# Reading a Three-Helix Binder Against an SRPBCC Domain

## The target and its site

What is the binder trying to hold? The target is an SRPBCC domain-containing protein from Actinomycetes, and the sequence here may be just one domain of it. Proteins of this superfamily typically fold around a deep, largely hydrophobic pocket.

Target sequence: MTDTERPTGTRRRFSIVRHLDAPRELVFRAWTDPAQLHWFAGVAPSAEHPSTVDLRIGGAWRVFLVEQNDEARSYVTGGVYREIVEPSRLVFSWGAVGGWPPIDPEDPDGLDRVPIVTIELEAIGDTTRLRLHFGFAESVPDARVREWYALGVEPGMNATIDRLAPHLARA

The site mixes greasy and charged ground. Target helices supply Phe40, Trp148, Leu151, Pro155 and Met157, along with Arg144, Glu147 and Arg163. Strands add Leu65, Tyr75 and Trp94, and loops bring Glu67, Arg73 and Trp100.

The binder is a 72-residue minibinder with three helices, and this starting design is the first baseline.

Starting binder sequence: SEEEEAIEEFVEALQAIFEAAEEAKKNGEDTKPVKDAFDRAREEARKDSAISKATVDELAGPQEFFLIQLLN

Modelled complex:
């Protein structure tokens, strides 16, 4: 009959919640200060390939990654900002031109083909509750979303976010 | 189809490699065997005429990134 019918029940989003022993302003800066963004990539800062941030809607943030065991293996990751409400909220398409996830600058829908990440920061006294929402635009097929999960996006992003508290403690 | 089966097999291999990486990190074990397994799986898939090299790279790229996140 219809072997192309979409399977029901594909999970298209997940959330990560963390308590961070730092005020929201410092947590927000960790996401937006180019001198700090190395925490996201899990690498040491690089003088040859500094991180960059263009903190405006449509602006990009970019982090250069060098694999610890092999400096010849390097990648760029980043995002393109969709919303900015300092110090409480950031939304970006997670991707980079010439990087991972790949954004094709000639594709007018390129920002909707990569994951969309929302960061919400709630003040709890002098500390912060971080909520990260990871999701996909409606236009991304369920099969592609399932591949992201199979390839480890949820545990990978959790590992990434787990670097934030130690980073903040060192700052 | 042949392509769909090849893609499914490759994704299954990549998923198993990521699970091994999680276990190695949890146990404080050497991660080189996991990285070598990833490189071999990608090389093998790139030689498979049922999958395009572009498709292999599209699937392997995110996992290579997540391995860096997990293991660094």
């Amino acid at each position: 009959m219809t072997d192309t019918e979409r399977p029901t029940g594909t999970r298209r989003r997940f959330s990560i919640v963390r308590h961070l022993d730092a005020p929201r302003e410092l947590v927000f800066r960790a996401w937006t200060d180019p001198a700090q963004l190395h925490w996201f990539a899990g690498v040491a800062p690089s003088a040859e390939h500094p991180s960059t941030v263009d903190l405006r809607i449509g602006g990009a943030w970019r982090v250069f990654l060098v694999e610890q065991n092999d400096e010849a293996r390097s990648y760029v990751t980043g995002g393109v900002y969709r919303e900015i409400v300092e110090p409480s909220r950031l939304v970006f398409s997670w991707g980079a031109v010439g990087g991972w996830p790949p954004i094709d600058p000639e594709d007018p829908d390129g920002l909707d083909r990569v994951p969309i990440v929302t960061i919400e920061l709630e003040a709890i006294g002098d500390t912060t509750r971080l909520r990260l929402h990871f999701g996909f635009a409606e236009s991304v097929p369920d099969a592609r979303v399932r591949e992201w999960y199979a390839l480890g996006v949820e545990p990978g992003m959790n590992a990434t976010i787990d670097r934030l508290a130690p980073h903040l403690a060192r700052a | 189809s042949e392509e769909e089966e090849a893609i499914e097999e490759f994704v299954e291999a990549l998923q198993a490699i990521f699970e091994a990486a999680e276990e190695a990190k949890k146990n404080g074990e050497d991660t080189k065997p996991v990285k070598d397994a990833f490189d071999r799986a990608r090389e093998e898939a790139r030689k498979d005429s049922a999958i395009s090299k572009a498709t292999v790279d599209e699937l392997a790229g995110p996992q290579e990134f997540f391995l860096i996140q997990l293991l660094n």

Every structure and every verdict on binding below is computed; nothing has been measured.

## Where helix 1 meets helix 3

In helix 1, the binder's Phe18 packs against the target's Gly152 and Pro155. In helix 2, its Asp39 forms a salt bridge with the target's Arg73. If the baseline acquires phenylalanine 18 to leucine and aspartate 39 to glycine, which way does binding move? Downward, the model predicts, so the baseline stays. Neither new residue settles into a confident position. Glycine has no charge to offer Arg73, which may be part of the reason.

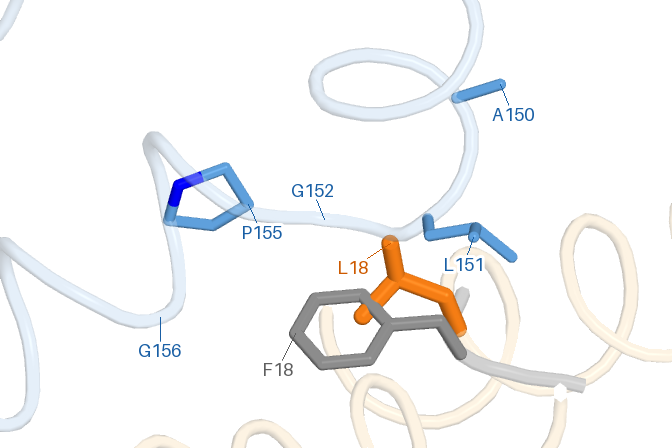
Phenylalanine 18 to leucine near target Leu151, Gly152 and Pro155; old side chain gray, new one orange, target residues blue. Throughout, dashed lines are the polar contacts of just the one model drawn; some don't hold up in repeat predictions, and the text doesn't count them.

Now keep phenylalanine 18 to leucine, and add phenylalanine 65 to asparagine and leucine 71 to glutamine, both in helix 3. Phe65 packs on the target's Leu65 and Trp94, while Leu71 has no steady contact. Which binds more strongly, variant or baseline? The baseline, by a wide predicted margin, and it stays. None of the three new residues is placed with confidence. Polar asparagine probably suits a greasy patch poorly, though the trial cannot single it out.

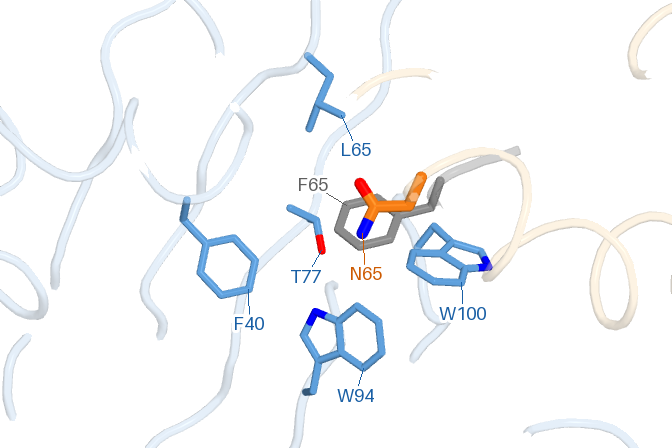
Phenylalanine 65 to asparagine, with target Phe40, Leu65, Trp94 and Trp100.

Consider the start of helix 3, where Asp57 only grazes the target's Trp100 and Leu59 packs on its Glu147. With aspartate 57 to asparagine and leucine 59 to methionine, would the binder hold on more firmly? No, less firmly, according to the prediction; the baseline stands. Asn57 finds no steady partner and Met59 merely brushes Leu151. Elsewhere, Gln69 loses its side-chain hydrogen bond to the backbone of Ala41. This thinner set of contacts may explain the drop.

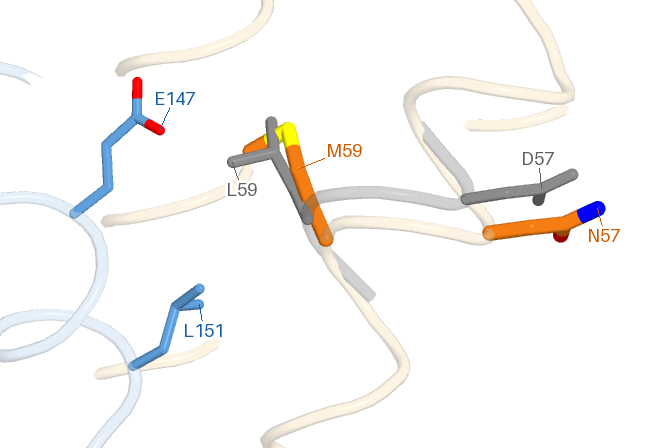
Leucine 59 to methionine and aspartate 57 to asparagine, with target Glu147 and Leu151.

Phe66 in helix 3 touches much of the site: Trp94, Trp148, Gly152, Val153 and Gly156. Glu22 in helix 1 packs on Pro155. What follows from glutamate 22 to glycine together with phenylalanine 66 to isoleucine? Binding becomes much weaker in the model, and the baseline is kept. Neither replacement has a confident position. Isoleucine brings no aromatic ring to the two tryptophans, a plausible part of the loss.

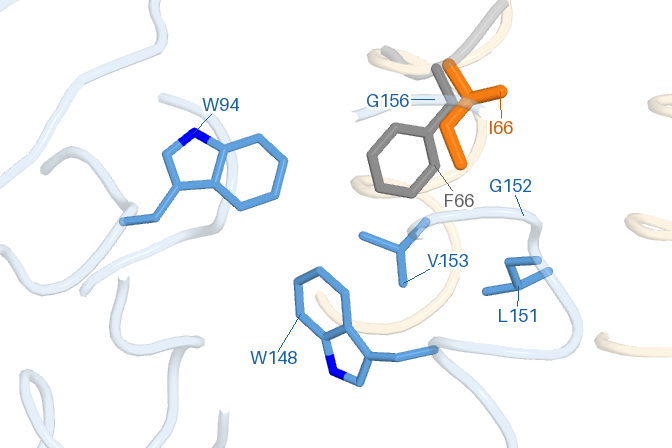
Phenylalanine 66 to isoleucine, with target Trp94, Trp148, Gly152, Val153 and Gly156.

## The charged edge and the end of the chain

Lys35 in helix 2 has a salt bridge with the target's Glu67. Asn72, the last residue, only skims Gly42, Val43, Glu67 and Arg163. Suppose the baseline takes lysine 35 to phenylalanine and asparagine 72 to glutamate: where does binding go? Upward, and by a large predicted step, so both mutations carry forward. Phe35 now packs on Arg73, while Glu72 packs on Glu67 despite their like charges. Val11 gains packing on Glu147 and Phe66 on Leu151, but Glu22 loses Pro155. An aromatic side chain can pack well against arginine, which may help, though the two mutations are not separated.

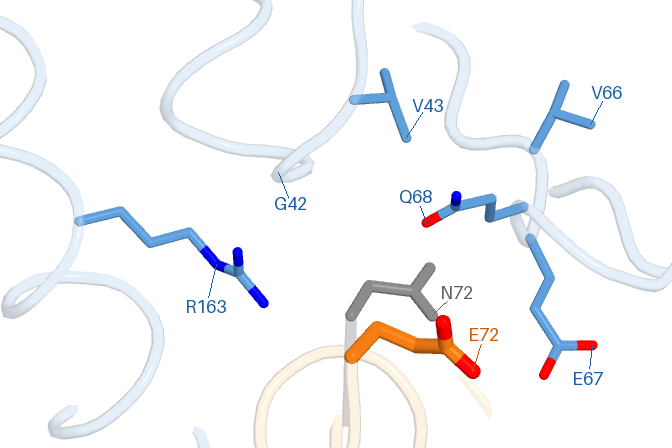
Asparagine 72 to glutamate, with target Gly42, Val43, Glu67 and Arg163.

In this new baseline, Pro62 packs on Trp148, and Phe65 packs on Phe40, Leu65, Tyr75 and Trp94. Rank proline 62 to isoleucine plus phenylalanine 65 to tyrosine against it: which is stronger? The variant, the model predicts, and it becomes the baseline. Ile62 reaches Trp100, Trp148 and Leu151; Tyr65 packs on Tyr75, Trp94 and Trp100. Glu58 gains a salt bridge with Arg144, and Leu59 packs on Glu147 and Leu151, while Val11 loses Glu147 and Phe66 loses Leu151. The likely reason is broader contact around Trp100, with tyrosine keeping the aromatic ring.

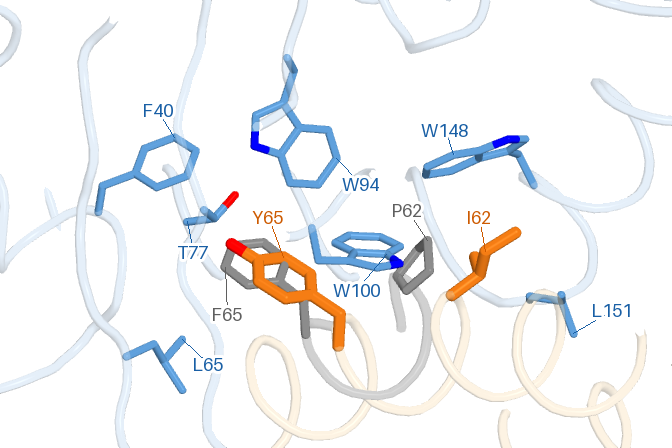
Phenylalanine 65 to tyrosine and proline 62 to isoleucine, with target Trp94, Trp100, Trp148 and Leu151.

Next come glutamate 22 to valine, glutamine 63 to asparagine and glutamate 72 to asparagine. Glu22 just grazes Pro155, Gln63 packs on Leu151, and Glu72 sits against like-charged Glu67. Would the binder hold on more firmly? Yes, the prediction says, and all three carry forward. Val22 has no steady contact, but Asn63 keeps Leu151 and adds a side-chain hydrogen bond to its backbone. Asn72 does the same with the backbones of Ala41, Val66 and Gln68. Position 72 is back to its original residue, now better connected. Removing a negative charge beside Glu67 may contribute.

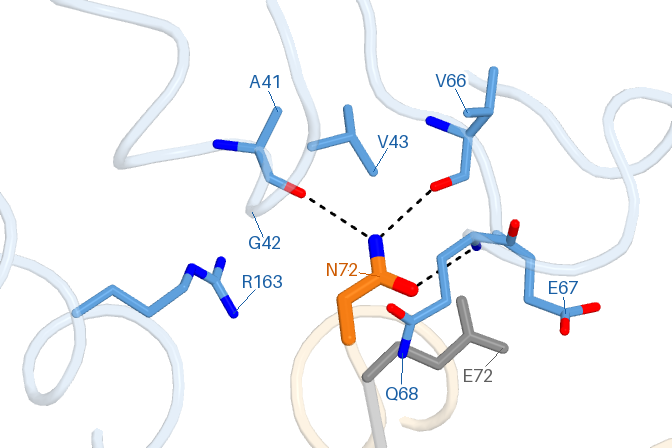
Glutamate 72 to asparagine, with target Ala41, Val66, Glu67 and Gln68.

## The helix 1 side and the tryptophans

Back in helix 1, Ile7 skims Glu147 and Phe18 still packs on Gly152 and Pro155. What do isoleucine 7 to leucine and phenylalanine 18 to methionine do to binding? Almost nothing, by prediction; the baseline is unchanged. Leu7 has no steady contact, but Met18 packs on the same two residues as before. Methionine is long and hydrophobic, so it may fill in for phenylalanine here.

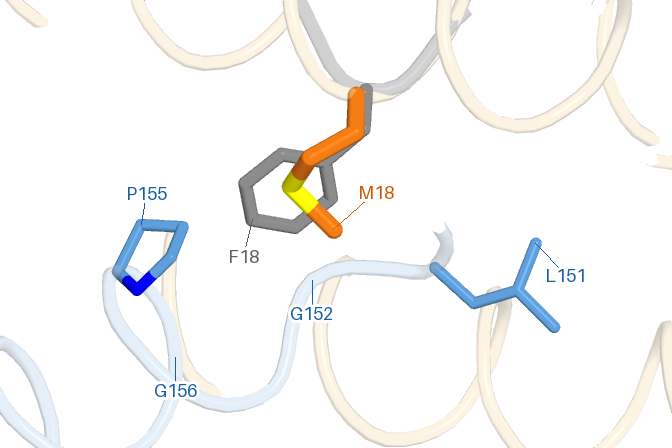
Phenylalanine 18 to methionine, with target Gly152 and Pro155.

Phe66 now touches Met157 as well as its earlier partners. If the baseline takes phenylalanine 66 to tryptophan, and isoleucine 7 to phenylalanine, which way does binding move? Downward, in the model's estimate, so the baseline holds. Yet Phe7 packs on Glu147, and Trp66 touches everything Phe66 did. The one listed loss is Asn63's hydrogen bond to the backbone of Leu151. The contacts explain little; tryptophan's extra bulk may be a poor fit.

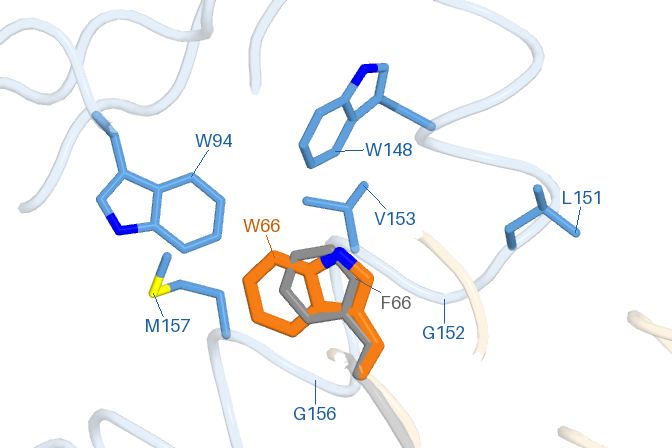
Phenylalanine 66 to tryptophan, with target Trp94, Trp148, Gly152, Val153 and Met157.

## Along helix 3

Two binder glutamates meet two target arginines. Glu58 packs on and salt-bridges Arg144; Glu64 does the same with Arg73, and also packs on and hydrogen-bonds to Tyr75. Set glutamate 58 to asparagine and glutamate 64 to aspartate beside the baseline: which is stronger? The baseline, the model predicts, and it remains. Neither new residue keeps a steady contact, and Phe35 loses its packing on Glu67. Asparagine lacks the charge and aspartate is shorter, so both salt bridges probably suffer.

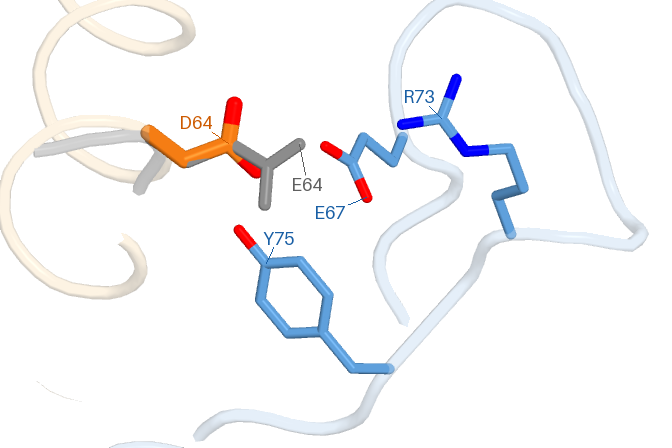
Glutamate 64 to aspartate, with target Glu67, Arg73 and Tyr75.

Tyr65 packs on Leu65, Tyr75, Thr77, Trp94 and Trp100, while Val11 and Leu70 make only light contact, Leu70 with Pro155 and Ala159. With valine 11 to asparagine, tyrosine 65 to threonine and leucine 70 to arginine, would the grip be firmer? No, far less firm in prediction; the baseline stays. None of the three is confidently placed. Threonine's lack of an aromatic ring is one likely problem among several possible ones.

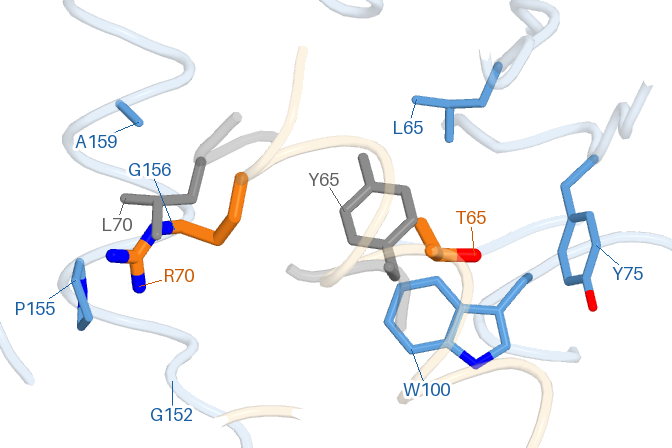
Tyrosine 65 to threonine and leucine 70 to arginine, with target Leu65, Tyr75, Trp100, Pro155 and Ala159.

Gln69 is busy: its side chain hydrogen-bonds to Thr160, Arg163 and the backbone of Phe40, its own backbone bonds to Arg163, and it packs on Leu65 and Thr160. Gly61 barely meets Tyr75 and Trp100. What do glycine 61 to aspartate and glutamine 69 to threonine change? Nothing much, by prediction, and the baseline stays. Thr69 gives up Phe40 and Leu65 but keeps its bonds to Thr160 and Arg163, and Asp61 adds one to Tyr75. Gains and losses may simply offset.

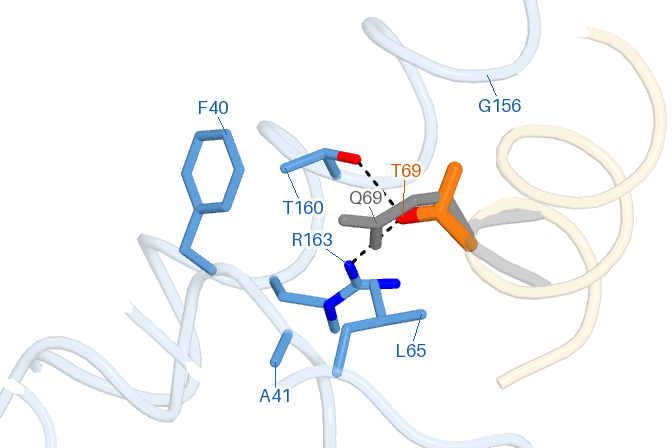
Glutamine 69 to threonine, with target Phe40, Leu65, Thr160 and Arg163.

Suppose valine 11 becomes lysine, asparagine 63 aspartate and glutamate 64 alanine. Val11 skims Glu147, Ala150 and Leu151; Asn63 holds Leu151, and Glu64 holds Arg73 and Tyr75. Where does binding go? Sharply downward, the model predicts, and the baseline is kept. Lys11 does gain a salt bridge with Glu147, but Asp63 only brushes Leu151 and Ala64 only brushes Glu67. Phe35 also loses Arg73. Alanine cannot replace glutamate's charge, which may outweigh the new salt bridge.

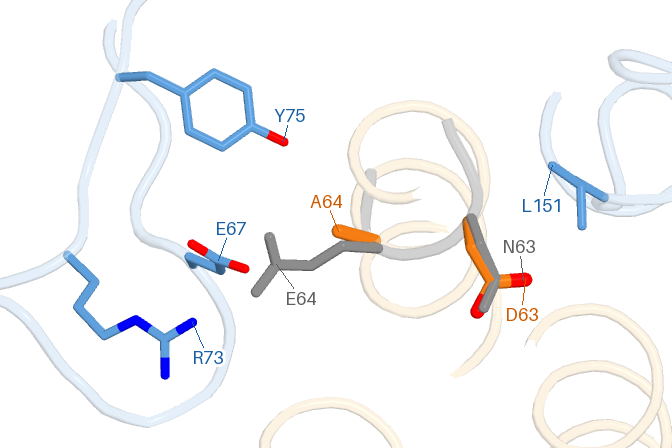
Glutamate 64 to alanine and asparagine 63 to aspartate, with target Arg73, Tyr75 and Leu151.

Leu14 in helix 1 packs on Leu151, and Phe66 still spans the tryptophans. Leucine 14 to tryptophan with phenylalanine 66 to threonine, or the baseline: which is stronger? The baseline, by prediction, so it stays. Trp14 keeps Leu151 and hydrogen-bonds to its backbone, and neighbors in helix 1 gain packing. Thr66, however, touches only Gly152 and Gly156, with a hydrogen bond to the backbone of Gly152. The small side chain's loss of both tryptophans is the likelier cost.

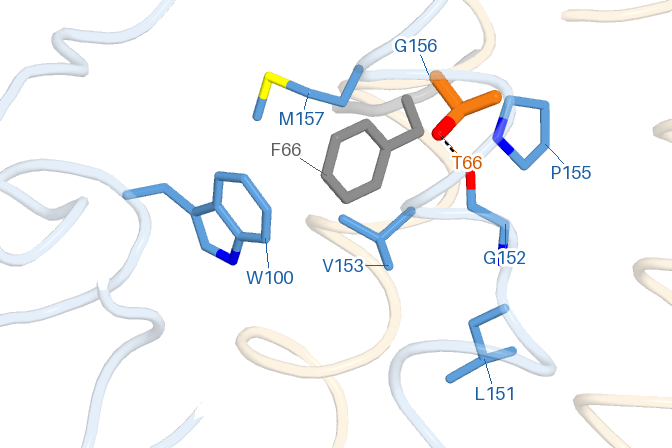
Phenylalanine 66 to threonine, with target Gly152, Val153, Gly156 and Met157.

Would asparagine 63 to proline and leucine 71 to tyrosine firm up the hold? Asn63 packs on Leu151 and bonds to its backbone; Leu71 uses its own backbone to hydrogen-bond to Gln68. No, the hold is predicted to be less firm, and the baseline stands. Pro63 still packs on Leu151, but its side chain cannot hydrogen-bond. Tyr71 only grazes Gln68. These lost hydrogen bonds may account for the result.

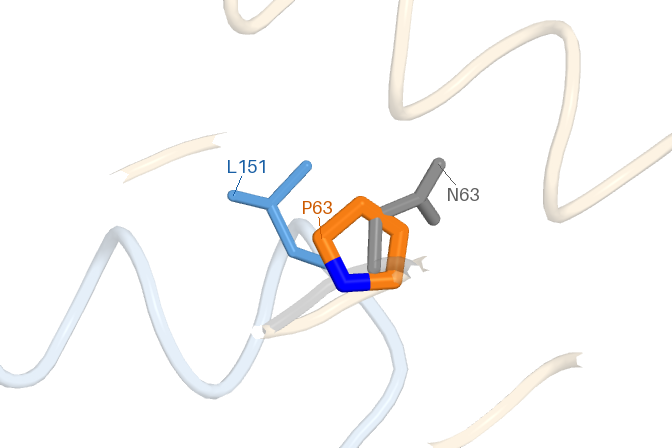
Asparagine 63 to proline, with target Leu151.

Finally, Phe35 packs on Glu67 and Arg73, and Glu64 keeps its hold on Arg73 and Tyr75. What comes of phenylalanine 35 to leucine with glutamate 64 to aspartate? Binding becomes weaker in the model, and the baseline is unchanged. Neither new residue has a steady contact, and Gln69 loses Leu65 and its bond to the backbone of Phe40. Leucine has no aromatic ring and aspartate is shorter, so both may leave Arg73 less well covered.

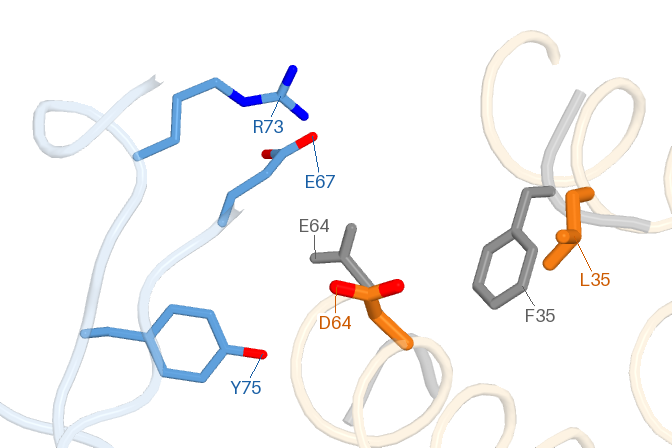
Glutamate 64 to aspartate and phenylalanine 35 to leucine, with target Glu67, Arg73 and Tyr75.

The overall best is therefore the design that gained Val22, Asn63 and Asn72, on top of Phe35, Ile62 and Tyr65. Its binding is predicted to be far stronger than the starting design's.

Final binder sequence: SEEEEAIEEFVEALQAIFEAAVEAKKNGEDTKPVFDAFDRAREEARKDSAISKATVDELAGINEYFLIQLLN

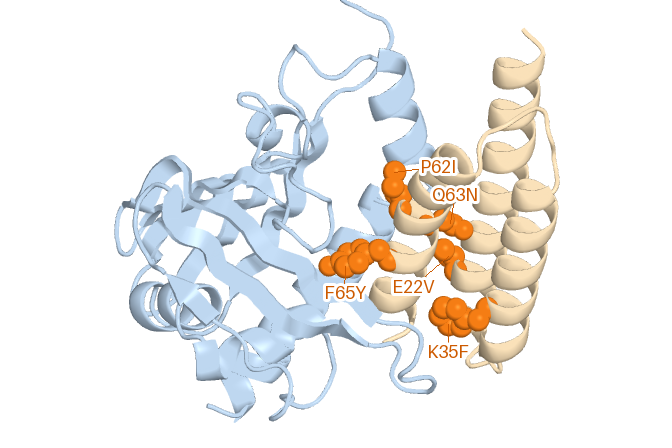
The whole final complex, target pale blue and binder pale orange, with side chains that differ from the start as orange spheres.

## What this target wants from a binder

What, then, do the predictions favor? Mutations always came in groups, so each lesson below is a leaning rather than a proof.

Helix 3 carries most of the interface. Position 66 favors phenylalanine against Trp94 and Trp148: isoleucine, threonine and tryptophan all appear in weaker variants. Position 65 favors an aromatic residue, with tyrosine in the best design, and asparagine and threonine in much weaker ones. Isoleucine at 62 suits the ground between Trp100, Trp148 and Leu151.

Position 64 favors glutamate, facing Arg73 and Tyr75. Aspartate loses those contacts both times it appears, and alanine fares no better. Glu58 plausibly does a similar job at Arg144. Asparagine at 63 and 72 offers side-chain hydrogen bonds to the target's backbone, while position 69 seems to tolerate threonine.

On helix 2, phenylalanine at 35 looks better than lysine or leucine beside Arg73. On helix 1, position 18 wants a sizeable hydrophobic side chain; methionine appears to serve as well as phenylalanine.

What is best avoided? Small or polar replacements where the binder meets the tryptophans, shortened or missing acids opposite Arg73, and the assumption that one new salt bridge will pay for contacts lost elsewhere.